A nanobody against a helical face of acylphosphatase

An aspartate sits among leucines and isoleucines on a helix of our target, a bacterial acylphosphatase. We followed a nanobody directed at that surface as a script mutated it, comparing each mutant with the best design so far, the reference. All structures and binding effects here were computed, and none was measured.

Target sequence: MIAYILTIYGKVQGVFYRDFVQENAKKLHITGWVKNETDGSVSAFVQGERGNLLALIDILETGPSHADVTRIEKTALLPEESLKEFTIK

Starting nanobody: QVQLVESGGGLVQPGGSLRLSCAASGFTSDRIQMNWYRQVPGQGLEWVTSILNSGDTEYADSVKGRFTVSRDNPKSTVSLQMNSLKPEDTGVYYCMALELHPDISEHWGQGTQVTVSS

Predicted starting complex, target first:
């Protein structure tokens, strides 16, 4: 199990982006959280299997139909094994 | 119906090489990620490598520099070249496909045994 913090830039707030992240994370057995940031970006803590995390990031670069993702930054960190769900903050 | 069939496993001495293949068919998605996992005795399932829909590759640190994943043609066959094999590489190797669009679906092969032993 590994973890990342993702910072997602672009037209990503007000377009159901956090719901999109949560839905796909659940399908890939990824736990963590996603939240809107005051600067207009979306941040997410994601943890799970490396192959599934790679798939999630690829999906998130496309985004839902009304989003426009310009860039995703990722930073590795330690997993939080007590997190059992994927929540929207 | 998606089918994945691994082949190429066997017994090899330390320092030797093997080439695994995963023959895949039946995809309905145009966005496919192909993965290799292994079940090492006494440990859980371990991610080994992925080839992304973009063609980019990622490797576990334990195999980086020794293993190479490739597609022999678009989306049909994936190969894993394993060089400088160690006893720690012993396990059952699984091919796993993720269809990513329109919905995510996960497909597993039956596995092929790799044994690295004197």
């Amino acid at each position: 199990m590994i973890a990342y913090i993702l910072t997602i830039y672009g037209k990503v707030q007000g377009v159901f982006y956090r719901d999109f992240v949560q839905e796909n994370a659940k399908k890939l057995h990824i736990t963590g959280w996603v939240k809107n940031e005051t600067d207009g970006s979306v941040s997410a803590f994601v943890q799970g299997e490396r192959g599934n995390l790679l798939a999630l990031i690829d999906i998130l670069e496309t985004g839902p139909s009304h989003a426009d993702v310009t860039r995703i930054e990722k930073t590795a960190l330690l997993p939080e094994e007590s997190l059992k769900e994927f929540t929207i903050k | 119906q998606v089918q994945l069939v691994e082949s190429g496993g066997g017994l090899v001495q330390p320092g030797g090489s093997l080439r695994l293949s995963c023959a895949a068919s039946g995809f309905t998605s145009d966005r496919i990620q192909m993965n290799w996992y292994r079940q090492v005795p006494g440990q859980g399932l371990e991610w080994v490598t992925s080839i992304l829909n973009s063609g980019d590759t990622e490797y576990a640190d334990s195999v980086k520099g020794r293993f190479t994943v490739s597609r022999d043609n678009p989306k049909s066959t994936v190969s894993l070249q394993m060089n400088s094999l160690k006893p720690e590489d012993t396990g059952v190797y699984y091919c796993m496909a993720l269809e990513l669009h329109p919905d995510i679906s996960e497909h597993w092969g039956q596995g092929t045994q790799v044994t690295v032993s004197s």

Numbering runs sequentially along each chain, not by an antibody scheme. Mutations are always in the binder. At the start, its CDR1 loop met target Asp58, its CDR2 lay against target Leu54, and its CDR3 covered target Leu28 and Ile59.

Mutant 1. With Arg31 to Leu, Glu58 to Gln and Leu98 to Thr in place, the binder was predicted to fall far short of the reference. Arg31 had formed a salt bridge with target Asp58, while Glu58 and Leu98 had rested on target Leu54 and Leu28. No reliable complex emerged, and we could not single out a cause.

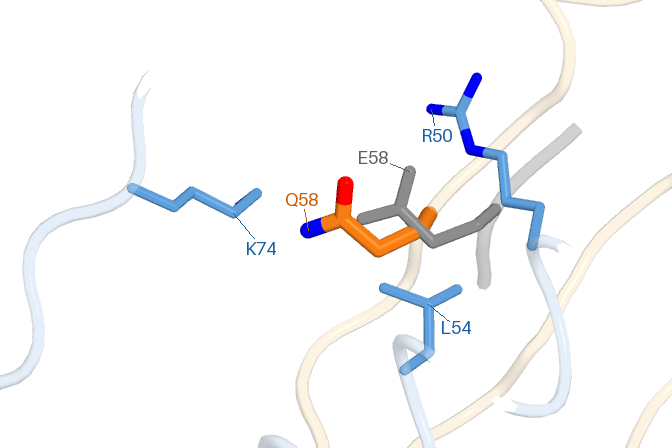
Glu58 to Gln near target Arg50, Leu54 and Lys74, with the old side chain gray, the new one orange and target residues blue. Dashes in these pictures mark polar contacts in a single prediction; the discussion ignores those that don't recur across predictions.

Mutant 2. After Gln33 to Trp and Leu100 to Phe, predicted affinity decreased. In CDR1, tryptophan reached target Asp58 and Ile59 but gave up glutamine's hydrogen bonds to the target backbone at Gly51 and Ala55, which may have been the cost. Phenylalanine in CDR3 simply inherited leucine's contact with target Ile59.

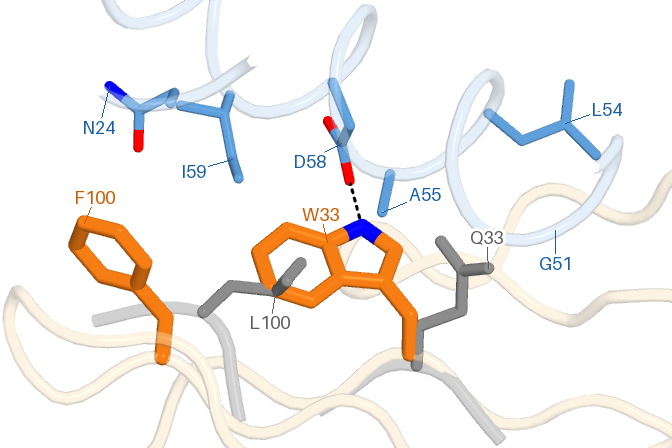
Gln33 to Trp and Leu100 to Phe, with target Gly51, Ala55, Asp58 and Ile59.

Mutant 3. Asn35 to Leu, Glu58 to Lys and Leu100 to Val left a much weaker predicted binder, with no dependable pose. Asn35 had only grazed target Gly51, and Leu100 had leaned on target Ile59. The charge reversal near target Arg50 and Lys74 was a plausible culprit, though it was not tested alone.

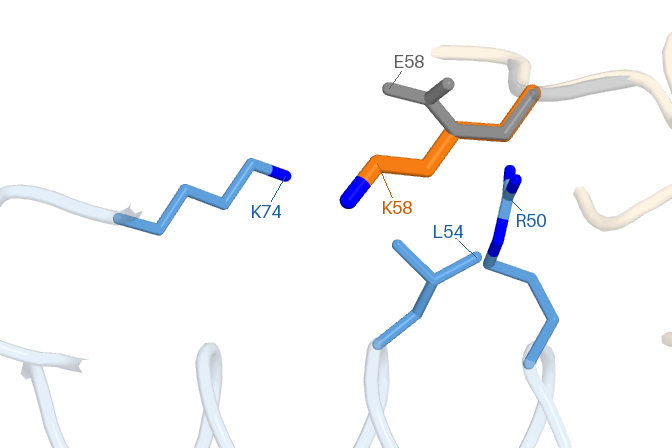
Glu58 to Lys, laid onto the earlier pose, near target Arg50, Leu54 and Lys74.

Mutant 4. Leu98 to Arg, in CDR3, favored binding in the model. Arginine kept leucine's contact with target Leu28, added target Ala55, and hydrogen-bonded to target Asn52 and the backbone of target Gly51. Its long stem and polar tip seemed to suit this mixed surface. Binder Glu58 also gained a salt bridge to target Lys74. This became the reference.

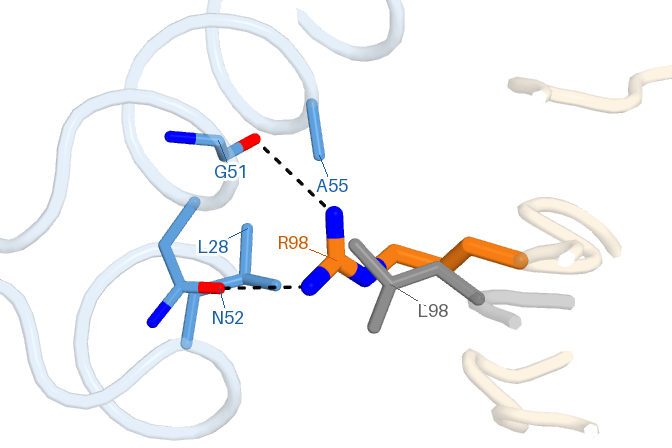
Leu98 to Arg, with target Leu28, Gly51, Asn52 and Ala55.

Mutant 5. From what the model said, Leu52 to Lys and Tyr59 to Phe, both in CDR2, likely had little effect on binding. Lysine traded packing on target Leu54 for contact with target Asp58 and a salt bridge to target Glu61, apparently an even exchange. Binder residue 59 held target Arg50 through its backbone, which needed no hydroxyl. We kept the reference.

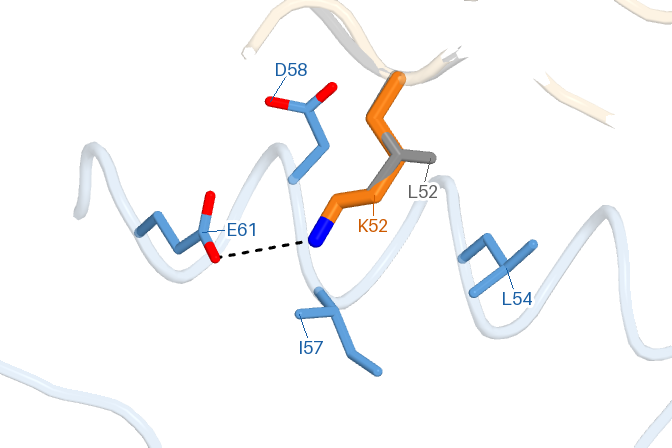
Leu52 to Lys, with target Leu54, Asp58 and Glu61.

Mutant 6. Carrying Gln33 to Val, Glu58 to Val and Arg98 to Leu, the binder badly underperformed the reference in the prediction. The aliphatic replacements could not supply the hydrogen bonds to target Gly51 and Asn52 or the salt bridges to target Arg50 and Lys74. The model found no convincing pose.

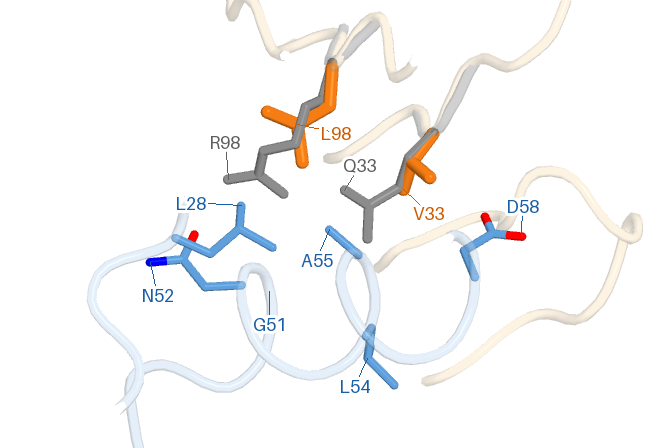
Arg98 to Leu and Gln33 to Val, laid onto the earlier pose, near target Leu28, Gly51, Asn52 and Ala55.

Mutant 7. With Ser50 to Asp, expected affinity dropped sharply. This CDR2 serine had scarcely brushed target Leu54, yet replacing it left the complex without a trustworthy pose. Its contacts did not explain that; perhaps a carboxylate could not be buried beside the leucine.

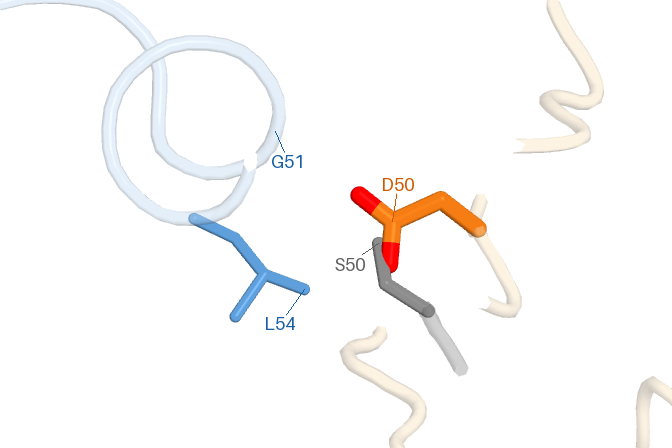
Ser50 to Asp, beside target Gly51 and Leu54.

Mutant 8. Leu52 to Asn and His101 to Phe made a stronger predicted binder. Asparagine largely let go of target Leu54. In CDR3, however, phenylalanine settled on target Ile59 and Thr62, where histidine had made no lasting contact. That new hydrophobic packing was the likelier source of the gain, and both mutations entered the reference.

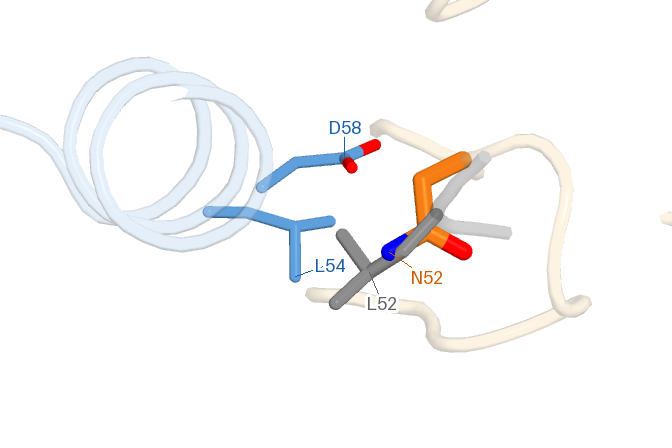
Leu52 to Asn, near target Leu54 and Asp58.

Mutant 9. Arg31 to Asn, in CDR1, strongly disfavored binding in the calculation. Arginine had made a salt bridge with target Asp58 and hydrogen bonds to that residue's backbone and to target Thr62. The shorter, neutral asparagine hardly reached either, suggesting that this spot needed length and positive charge.

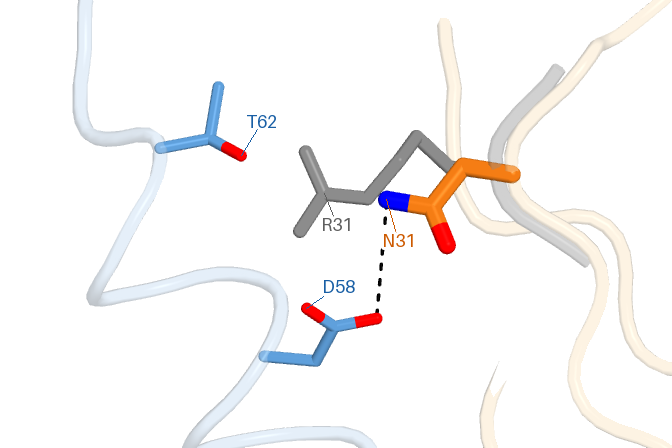
Arg31 to Asn, with target Asp58 and Thr62.

Mutant 10. According to the model, Arg31 to Gly, Ser50 to Ala and Glu58 to Ala likely diminished binding greatly, and no credible complex formed. Losing the arginine's hold on target Asp58 could have sufficed, given the previous mutant. The glutamate's packing on target Arg50 and Leu54 was stripped away too, while the serine had contributed little contact.

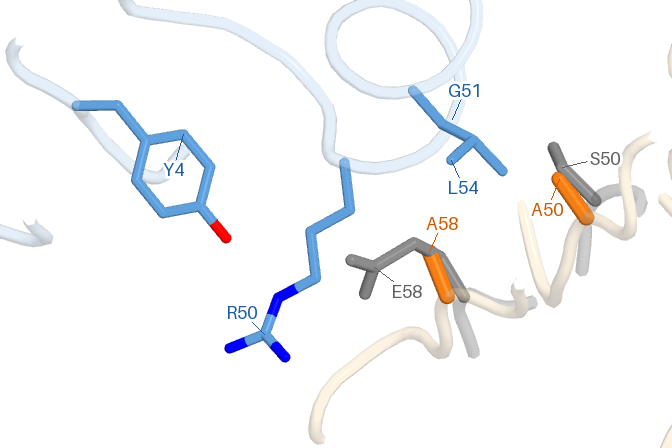
Glu58 to Ala and Ser50 to Ala, near target Arg50, Gly51 and Leu54.

Mutant 11. With Ile104 to Leu in CDR3, the binder roughly matched the reference in predicted binding. Both isomers lay against target Lys27, Leu28 and Ile59, so the position of the branch seemed unimportant. Isoleucine stayed.

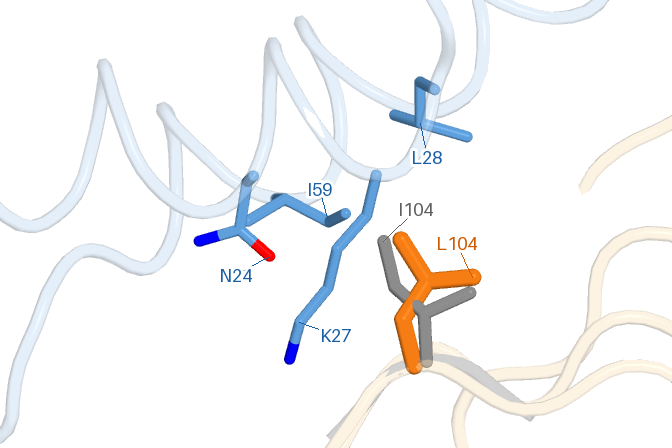
Ile104 to Leu, with target Lys27, Leu28 and Ile59.

Mutant 12. After Gln33 to His, Asn52 to Leu and Asn53 to Arg, computed affinity increased. All three converged on target Asp58. Histidine hydrogen-bonded to it instead of to the backbone of target Gly51, and the restored leucine packed against it. Arg53, in CDR2, replaced an idle asparagine and took over from binder Arg31 the salt bridge to Asp58 and the hydrogen bond to target Thr62. Credit could not be divided, and the whole set became the reference.

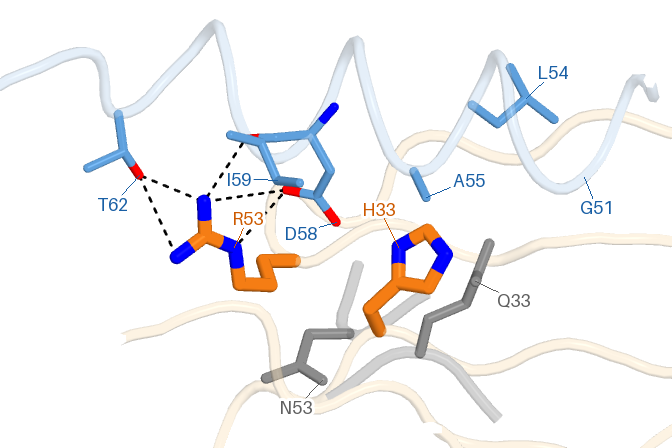
Gln33 to His and Asn53 to Arg, with target Gly51, Ala55, Asp58 and Thr62.

Mutant 13. Leu52 to Lys, Arg53 to Glu and Ile104 to Tyr produced a far weaker binder in the model. Glutamate put a negative charge beside target Asp58, probably turning attraction into repulsion. Tyrosine also lost isoleucine's contact with target Ile59, whereas lysine still packed on target Asp58 and picked up target Leu54.

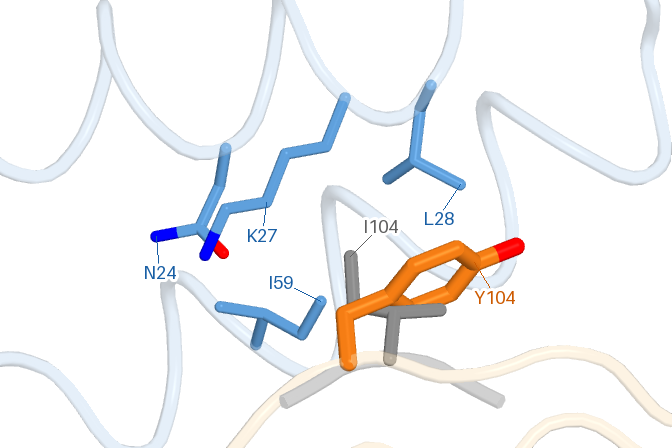
Ile104 to Tyr, with target Lys27, Leu28 and Ile59.

Mutant 14. His33 to Gln, Asp56 to Ala and Arg98 to Leu together disfavored predicted binding. Alanine removed a like-charge pairing with target Glu61. But glutamine turned from target Asp58 back to the target backbone, leucine could not hydrogen-bond to target Gly51 or Asn52, and binder Arg53 loosened its grip. Those losses presumably outweighed any relief.

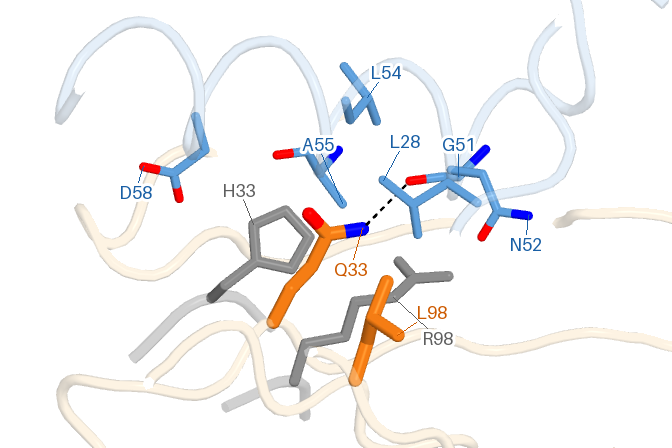
His33 to Gln and Arg98 to Leu, with target Gly51, Asn52, Ala55 and Asp58.

Mutant 15. The model indicated that Asp56 to Phe, in CDR2, likely weakened binding severely. On paper it looked attractive, exchanging a like charge near target Glu61 for packing on target Leu54. Yet binder Trp47 lost that leucine, and binder Leu52 and Arg53 lost contacts with target Asp58. The ring may have displaced its neighbors.

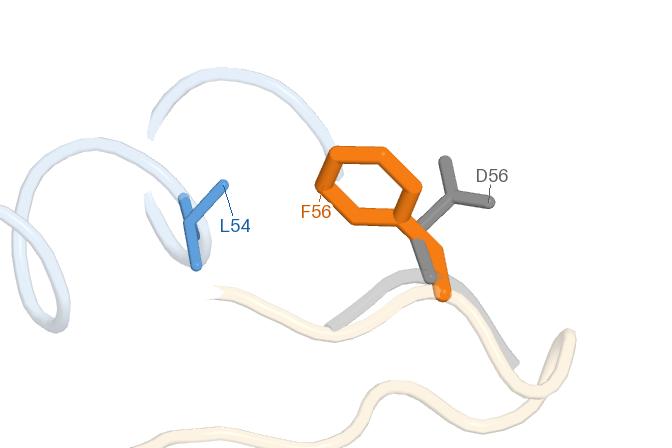
Asp56 to Phe beside target Leu54, with the old binder laid onto the new pose.

Mutant 16. With His33 to Leu, Arg53 to Asn and Arg98 to Leu in place, the binder was predicted to trail the reference by a wide margin. These removed side-chain bonds to target Asp58, Thr62, Gly51 and Asn52 all at once, which probably explained why no stable pose was found.

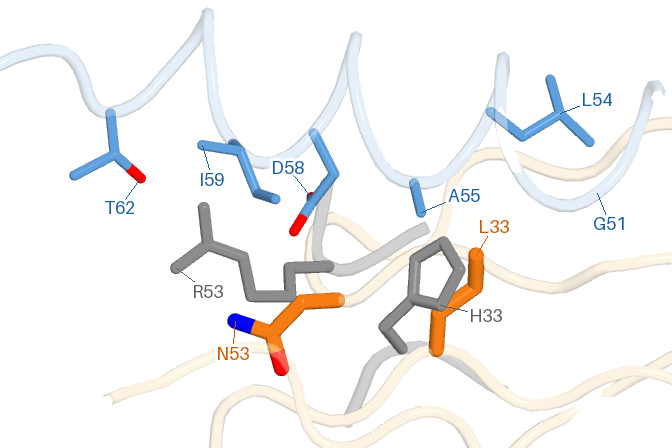
His33 to Leu and Arg53 to Asn, near target Ala55, Asp58 and Thr62.

Mutant 17. Following Leu52 to Met, Arg98 to Tyr and Leu100 to Phe, expected affinity stayed about level. Methionine still touched target Asp58, and phenylalanine added target Ala55 to leucine's contacts. Tyrosine lost the bond to target Gly51 but kept that to target Asn52 and packed on target Leu28, so a positive charge seemed dispensable here. The reference stood.

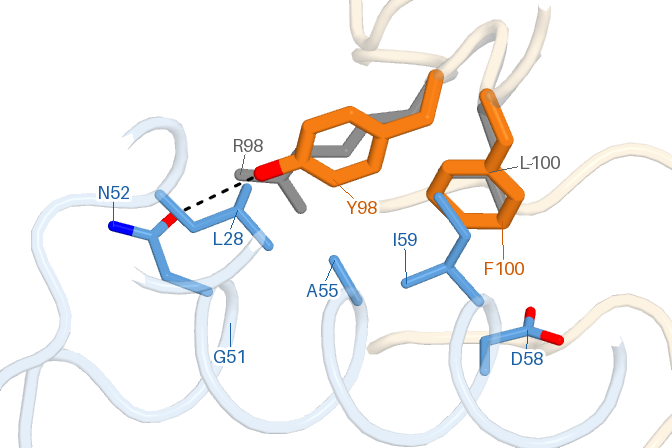
Arg98 to Tyr and Leu100 to Phe, with target Leu28, Asn52, Ala55 and Ile59.

Mutant 18. Arg53 to Phe, Arg98 to Lys and Ile104 to Leu left a considerably weaker predicted binder. Lysine kept the bond to target Asn52, though not to target Gly51, and leucine preserved isoleucine's packing. Suspicion therefore fell on phenylalanine, which lay on target Asp58 without any salt bridge or hydrogen bond.

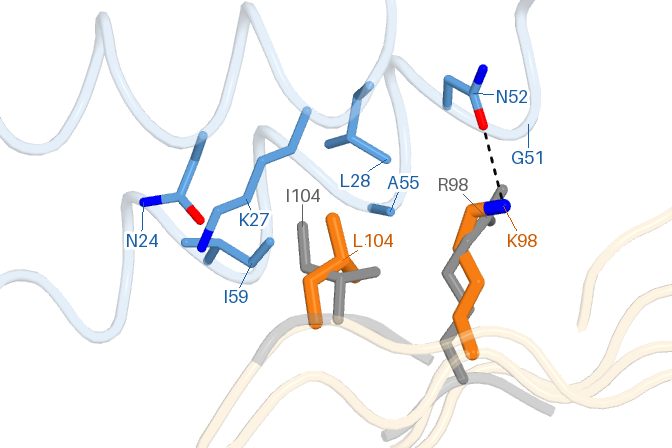
Arg98 to Lys and Ile104 to Leu, with target Lys27, Leu28, Gly51, Asn52 and Ile59.

Mutant 19. His33 to Leu and Arg53 to Asn heavily disfavored binding in the model. Leucine retained only target Ala55, and asparagine held target Asp58 only through its own backbone. Even with binder Arg98 present, the design apparently depended on polar side chains engaging that aspartate.

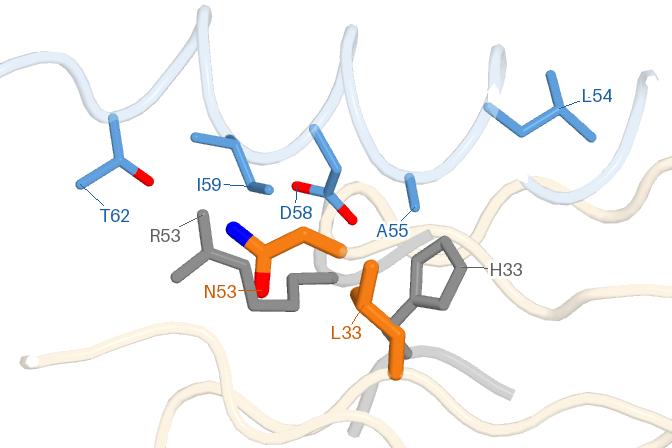
Arg53 to Asn and His33 to Leu, with target Ala55, Asp58 and Thr62.

The best design was therefore mutant 12, carrying Gln33 to His, Asn53 to Arg, Leu98 to Arg and His101 to Phe. It was predicted to bind far better than the starting nanobody, with a confidently modelled interface.

Final sequence: QVQLVESGGGLVQPGGSLRLSCAASGFTSDRIHMNWYRQVPGQGLEWVTSILRSGDTEYADSVKGRFTVSRDNPKSTVSLQMNSLKPEDTGVYYCMARELFPDISEHWGQGTQVTVSS

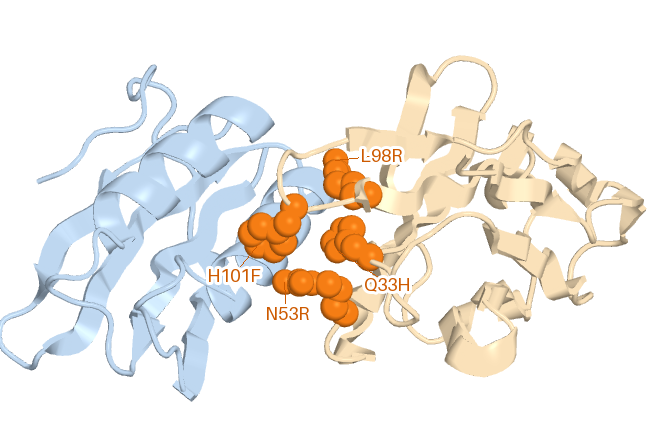
The final complex, with the target pale blue, the binder pale orange and side chains that differ from the start as orange spheres.

So what did this target want? Above all, the predictions favored an arginine on target Asp58 and Thr62, supplied first from binder position 31 and later from 53, with His33 bonding alongside. At binder position 98 they favored a long side chain able to pack and to hydrogen-bond with target Asn52: arginine or, in one combination, tyrosine. Around target Ile59 they favored hydrophobic cover from binder Leu100, Phe101 and an isoleucine or leucine at 104. Framework Tyr37 and Trp47 and CDR2 Glu58 held the other end, around target Glu49, Arg50, Leu54 and Lys74; every mutant lacking that glutamate fared badly, though it was never changed alone.

Binder position 52 appeared tolerant. The predictions argued against replacing the arginine that engaged target Asp58 with a neutral or acidic residue, against aspartate at binder position 50, and against phenylalanine at 56, even though it removed an apparent charge clash.